# Designing a minibinder for a bacterial iron-sulfur cluster assembly protein

Our target was a bacterial iron-sulfur cluster assembly protein, or possibly one domain of it. The site ran along an exposed strand, between a helix and the neighboring strands. All structures and outcomes here were predicted by a model, and real binding may differ.

Target sequence: MAAGKPVPAPLDIAESLKSVFDPEIPTNVYDLGLIYDINVASSGDVVVLMTLTAPNCPAAGILPDDVAKTAAGVPGTARVGVILTFDVPWDKEMMSEIADVELGLTI

Starting binder: SPGFDFVKFMEEIEKIFEKVEEEGIDYEELKEFLEDFFKENYGWDVLAVEIDEDGDVEIILRLSPNTIAVFRQVGNFFIFAPFNIEDLKKLR

Co-folded model of the target and the binder:
Amino acid sequence: MAAGKPVPAPLDIAESLKSVFDPEIPTNVYDLGLIYDINVASSGDVVVLMTLTAPNCPAAGILPDDVAKTAAGVPGTARVGVILTFDVPWDKEMMSEIADVELGLTI
Amino acid sequence: SPGFDFVKFMEEIEKIFEKVEEEGIDYEELKEFLEDFFKENYGWDVLAVEIDEDGDVEIILRLSPNTIAVFRQVGNFFIFAPFNIEDLKKLR
């Protein structure tokens, strides 16, 4: 239990990440499908596994920092780690239905 | 190892910097300590260490012949970003 508050649920972290936007695609990183996993330890330590739309994306120097900073603001978090991975490449099928509509990808 | 425990990694890094603060270790001593730490515990080589005036840390690591990682620590948050070297050559 960190800072005297209940440890956050992974969903609390996920909701916070909806405020973080990819600089090239005007959709939040969560609805884009860039967040592959969120683990919250009993200590309040949070680890976010994420990717980018491409391994050579300019956002690589920005987006992980923004994700980490945003997650660290969730009450009950202790340390926040963000791991960037390209082991499973992102593709547009990972986007939520809401992101498809916002990008103009209609039926 | 394939079971990289990032929580444990964050704990270990914090202990290193607490010790540095307590003992007043200079940059060269810190760099040598980090080189030994990463080599002994992970088999990784340290290519660069940067610490700014706010105490924010950036470490460039070689994980394997074709993989470099950027590690960053800013207060309570940590970033670990491995990149394949070939992917970096494609950046503008």

The 92-residue binder paired its fourth strand with the target's V80, V82 and L84, and laid its first helix alongside. Each variant was compared with the parent sequence, the best design up to that point.

## 1. Position 10

We began with M to E at position 10, where methionine had packed against target D45, R79 and G81. Computed binding went down sharply, and no reliable pose emerged. A charge probably suited this packed spot poorly, especially beside acidic D45.

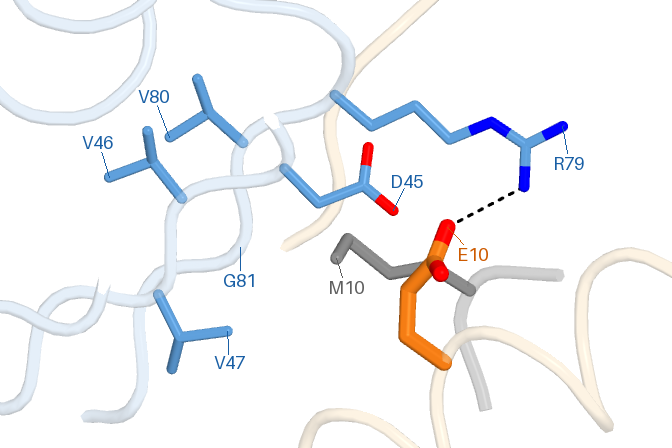
M to E at position 10 by target D45, R79 and G81, with the old side chain gray, the new orange and the target blue. These views use one predicted model apiece and draw its polar contacts as dashes; the discussion ignores those that don't recur across predictions.

## 2. Positions 72 and 78

Next came R to A at position 72 and F to T at position 78, which had bridged to target D65 and packed on target R79, respectively. The calculation disfavored the pair. Threonine kept the backbone hydrogen bonds, but the salt bridge and packing vanished, and either loss could have mattered.

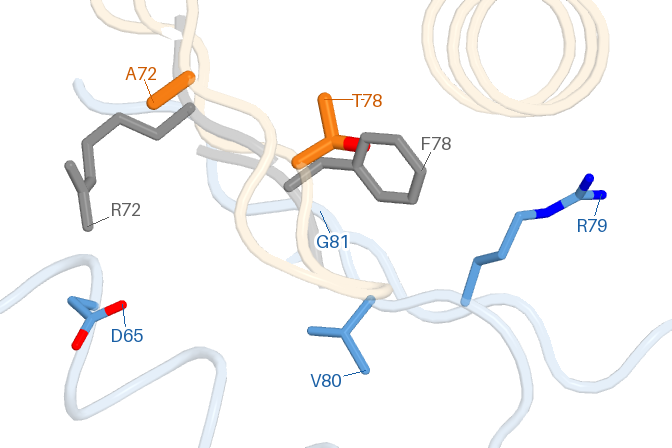
R to A at position 72 and F to T at position 78, with target D65 and R79.

## 3. Positions 7 and 83

This variant combined V to F at position 7, which touched target D45, with F to Y at position 83, which packed on target A60, L84 and F86. Computed binding went up, and it became the parent sequence. The new F7 spread over target N39, V40, A41 and D45 through V47, while Y83 only grazed its predecessor's partners. That suggested the larger side chain at 7 helped, though neither substitution was tested alone.

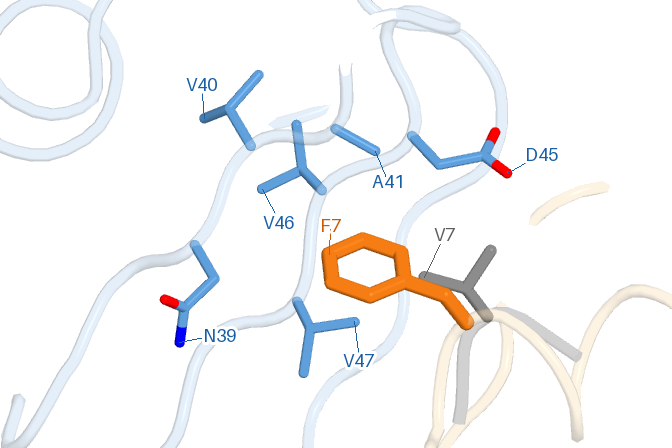
V to F at position 7, with target N39 to A41 and D45 to V47.

## 4. Positions 77 and 79

We tried F to W at position 77, against target A68, K69 and A72, and I to L at position 79, against target P64 and D65. Computed binding held steady, so the parent sequence stayed. Tryptophan added target D65 and V80, and leucine traded D65 for V82, apparently rearranging the packing without improving it.

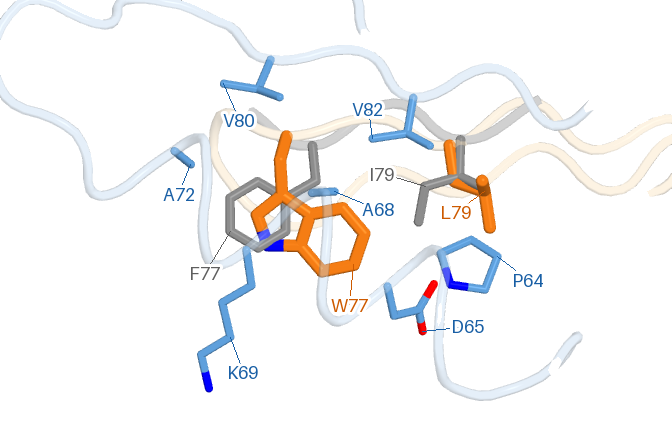
F to W at position 77 and I to L at position 79, with target P64, D65, A68 and K69.

## 5. Position 7

What about F to Y at position 7, on the target patch around A41 and V47? It was computed to be unfavorable. Tyrosine hydrogen-bonded to target N39 but lost V40 and V46, so the polar contacts probably did not repay the lost packing.

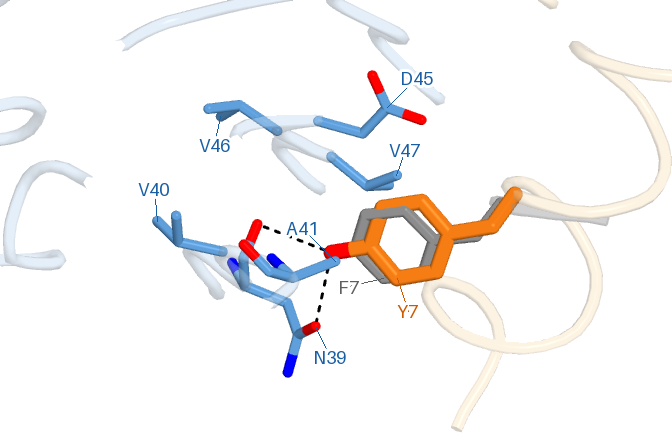
F to Y at position 7, with target N39 to A41 and D45 to V47.

## 6. Positions 11 and 90

Here we had E to R at position 11, by now just brushing target R79, and K to M at position 90, which touched target N56. The calculation was indifferent, and neither was kept. Arginine skimmed target D45 and R79, and methionine found no lasting partner, suggesting both positions were peripheral.

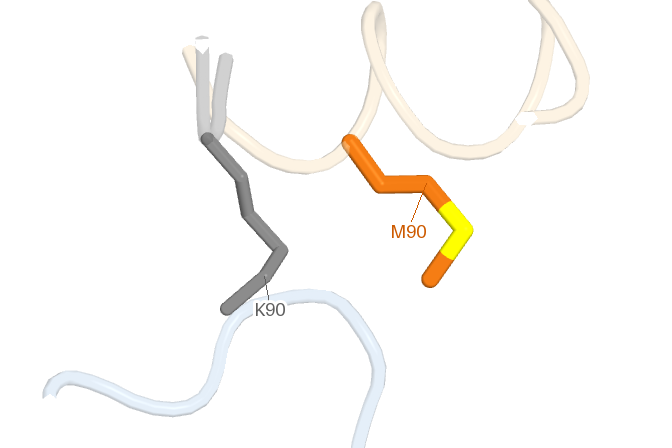
K to M at position 90, with the old binder overlaid on the new pose.

## 7. Position 82

With P to E at position 82, we replaced a strand residue resting on target L84. The calculation favored it, giving a new parent sequence. Glutamate formed a backbone hydrogen bond with L84. Proline lacks an amide hydrogen, so removing it likely extended the strand pairing, despite the new charge near target D87.

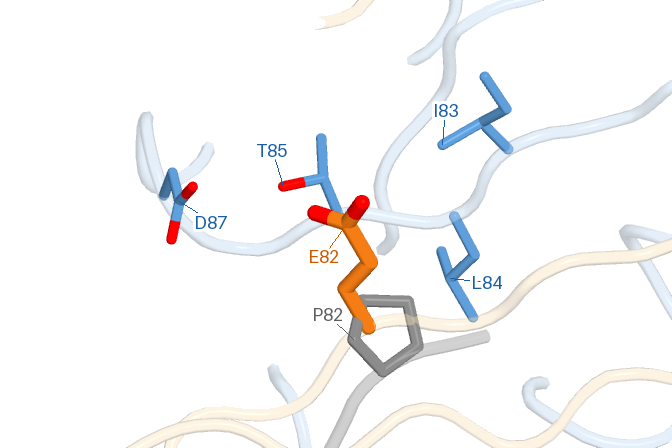
P to E at position 82, with target I83, L84, T85 and D87.

## 8. Positions 10 and 91

We then paired M to A at position 10, packed on target D45 and R79, with L to V at position 91, on target N56. Computed binding fell steeply. Neither shorter side chain held a contact, and binder N76 lost its backbone bond to target V80. The first variant made position 10 the likelier cause, though 91 may have contributed.

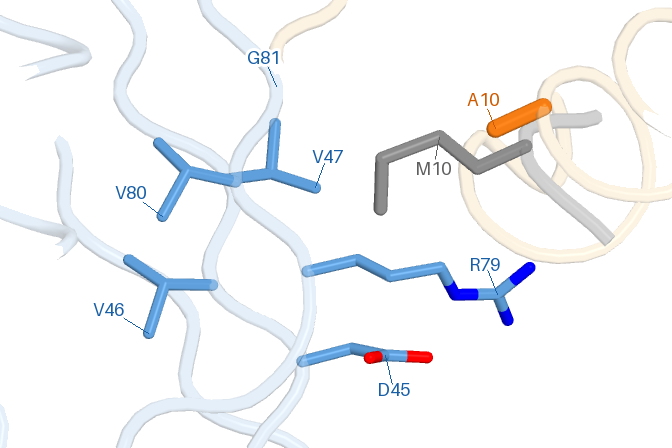
M to A at position 10, with target D45, R79 and G81.

## 9. Position 80

The substitution F to K at position 80 changed a residue whose backbone bonded to target V82 and L84. It was strongly disfavored by the calculation, leaving no dependable pose. Backbone contacts alone did not explain this; perhaps the ring had supported the binder's own fold.

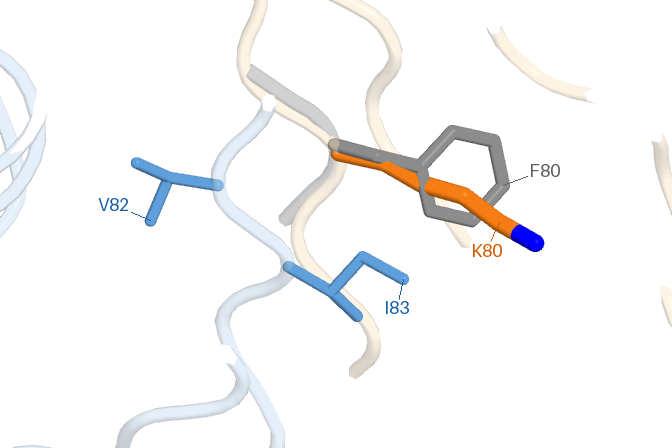
F to K at position 80, with target V82 and I83.

## 10. Positions 72 and 82

Now came R to E at position 72, the partner of target D65, and E to W at position 82, bonded to target L84. Together they were computed to be unfavorable. Tryptophan kept the backbone bond and packed on target D87, while E72 faced a like charge in D65, a plausible but unisolated cause.

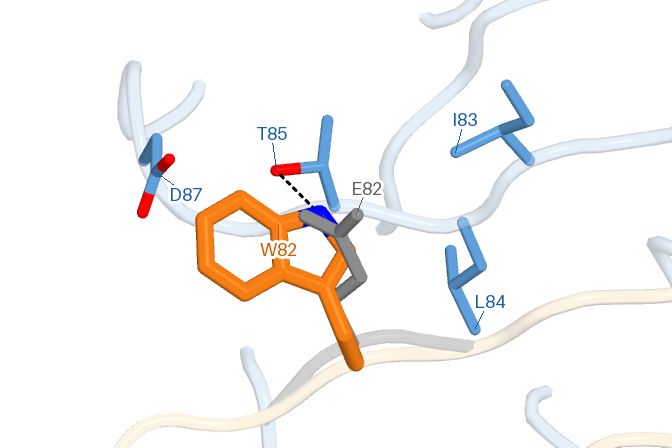
E to W at position 82, with target L84 and D87.

## 11. Positions 6 and 78

This variant carried F to I at position 6, against target V47, G81 and I83, and F to V at position 78, against target R79. Computed binding went down. Isoleucine reached only G81, valine kept only backbone bonds, and binder F7 shifted toward target R79 through G81. The smaller side chains probably left space unfilled.

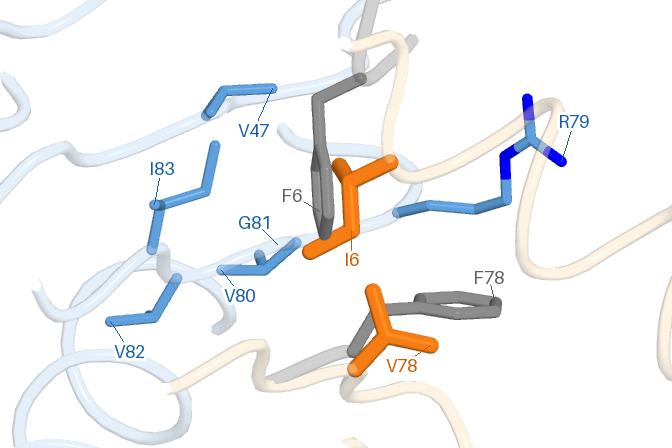
F to I at position 6 and F to V at position 78, with target V47, R79 and I83.

## 12. Positions 7 and 76

We combined F to N at position 7, on the target's A41 patch, with N to Y at position 76, which touched target R79 and bonded to V80. The pair was computed to be highly unfavorable, with no trustworthy pose. A small polar residue likely could not cover the patch, although tyrosine might also have interfered.

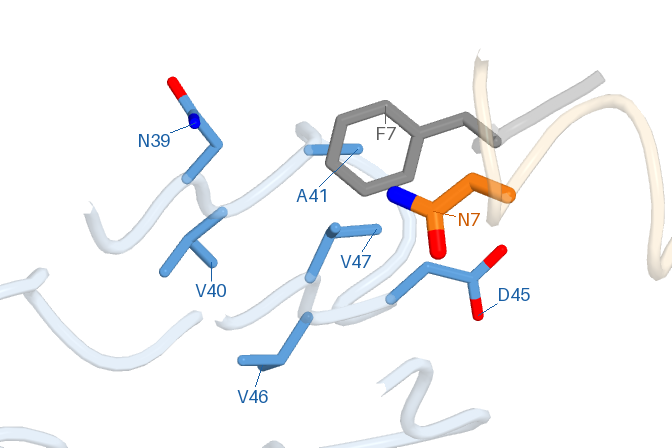
F to N at position 7, overlaid on the earlier pose, with target N39 to A41 and D45 to V47.

## 13. Positions 67 and 77

Next were T to R at position 67, which had no lasting target contact, and F to I at position 77, on target A68, K69 and A72. Up went computed binding, and both entered the parent sequence. Arginine formed a salt bridge with target D87, while isoleucine retained A68 and K69. The bridge was the likelier source of the gain, though it was never isolated.

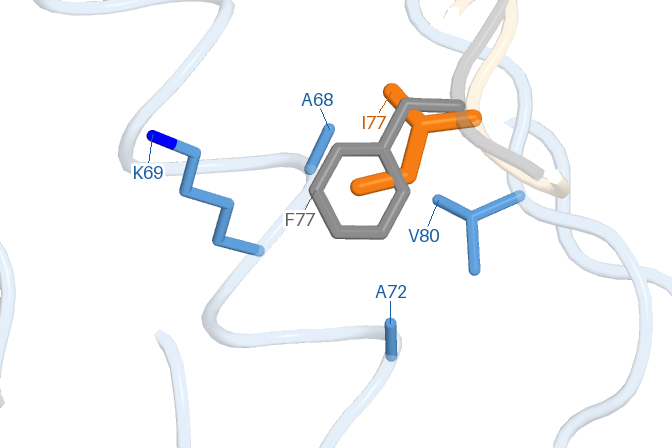
F to I at position 77, with target A68, K69, A72 and V80.

## 14. Position 74

With V to R at position 74, we changed a residue lacking steady target contact. Computed binding barely moved, and valine stayed. Arginine approached the like-charged target K69, and binder R72 lost its bridge to target D65, suggesting that bridge was not essential.

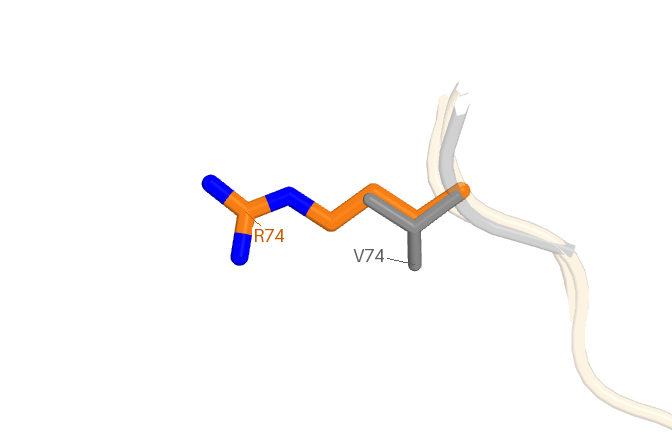
Close-up of V to R at position 74.

## 15. Positions 19 and 39

We tried K to R at positions 19 and 39, neither in steady contact with the target. The calculation showed no preference, so both lysines remained. The arginines kept the charge and likewise found no partner.

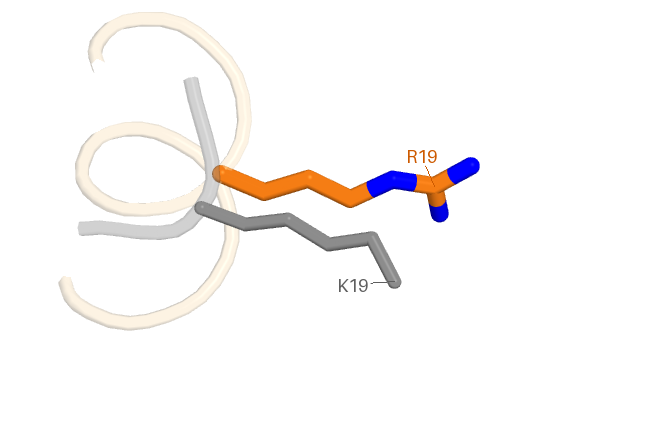
Close-up of K to R at position 19.

## 16. Positions 39 and 84

Here K to R at position 39 accompanied N to K at position 84, which also lacked a stable target contact. The pair was computed to be neutral and was dropped. Binder K84 only brushed target D87, probably too lightly to matter.

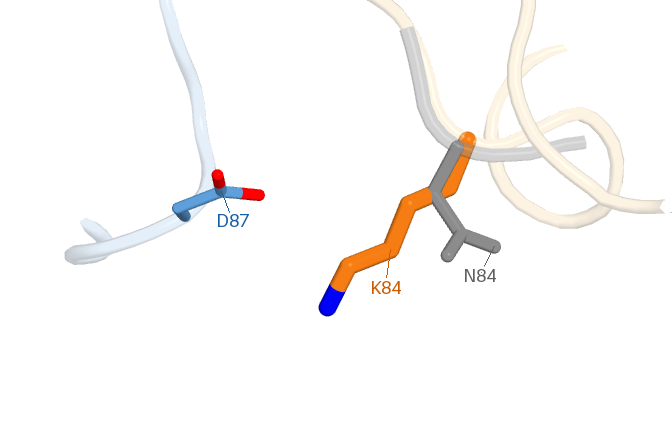
N to K at position 84, with target D87.

## 17. Position 37

The substitution F to Y at position 37 altered a second-helix residue with no steady target contact. Computed binding was essentially unchanged, and the parent sequence stood. Tyrosine did not engage the target either.

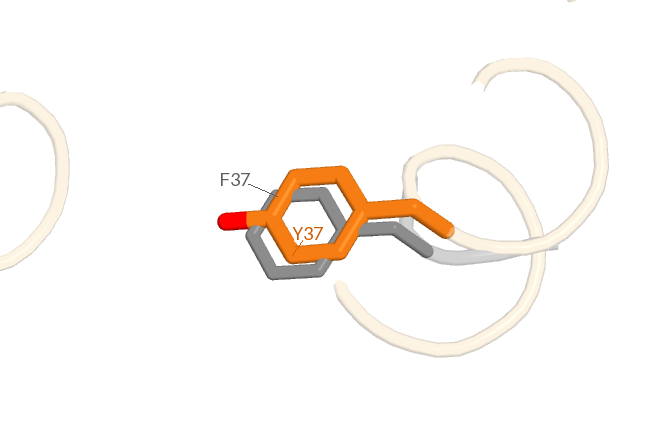
Close-up of F to Y at position 37.

## 18. Positions 1 and 76

We paired S to W at position 1, which grazed target D37, with N to M at position 76, which touched target R79 and bonded to the backbones of A78 and V80. The calculation disfavored this variant. Tryptophan reached target I83, but methionine lost the hydrogen bond to A78, which may have outweighed that gain.

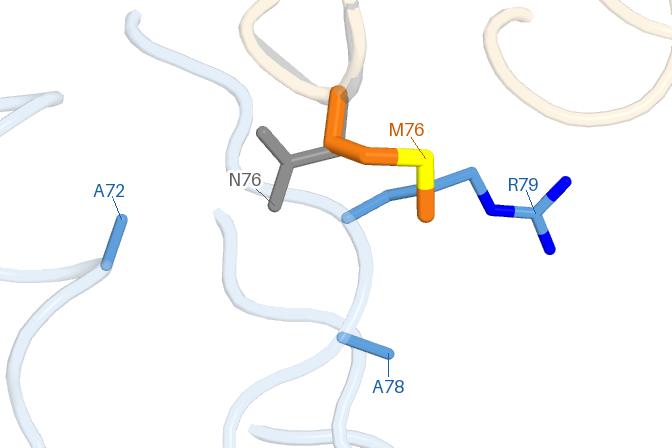
N to M at position 76, with target A72, A78 and R79.

## What the target wanted

The best design was variant 13, carrying F7, R67, I77, E82 and Y83. Its computed binding was far above the start's, with a confidently predicted interface.

Final binder: SPGFDFFKFMEEIEKIFEKVEEEGIDYEELKEFLEDFFKENYGWDVLAVEIDEDGDVEIILRLSPNRIAVFRQVGNIFIFAEYNIEDLKKLR

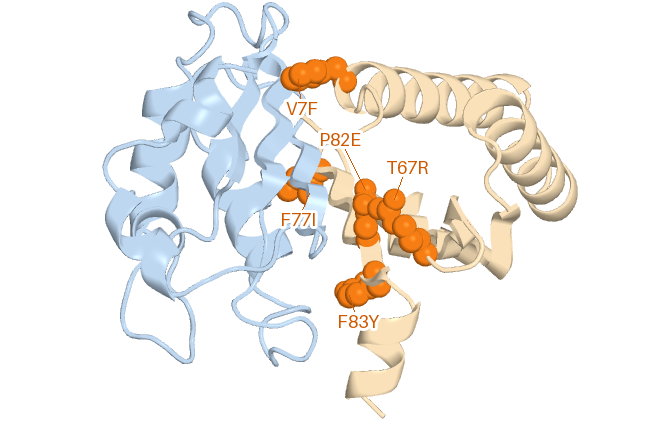
The final complex, with the target pale blue, the binder pale orange and changed side chains as orange spheres.

The predictions favored continuous backbone pairing between binder positions 76 to 82 and the target's exposed strand, with phenylalanine at 80 and no proline at 82. On the binder's first helix, they favored phenylalanine at 7 over the target's A41 patch, and methionine at 10 against target R79.

Evidence from paired substitutions was less certain. It pointed to aromatic rings at binder positions 6 and 78, asparagine at 76, and arginines at 67 and 72 facing target D87 and D65, while 77 and 79 tolerated other hydrophobic residues. The choices to avoid, by these predictions, were added polarity at 7, charge at 10 or 80, and smaller side chains where the binder already packed against the target's strands.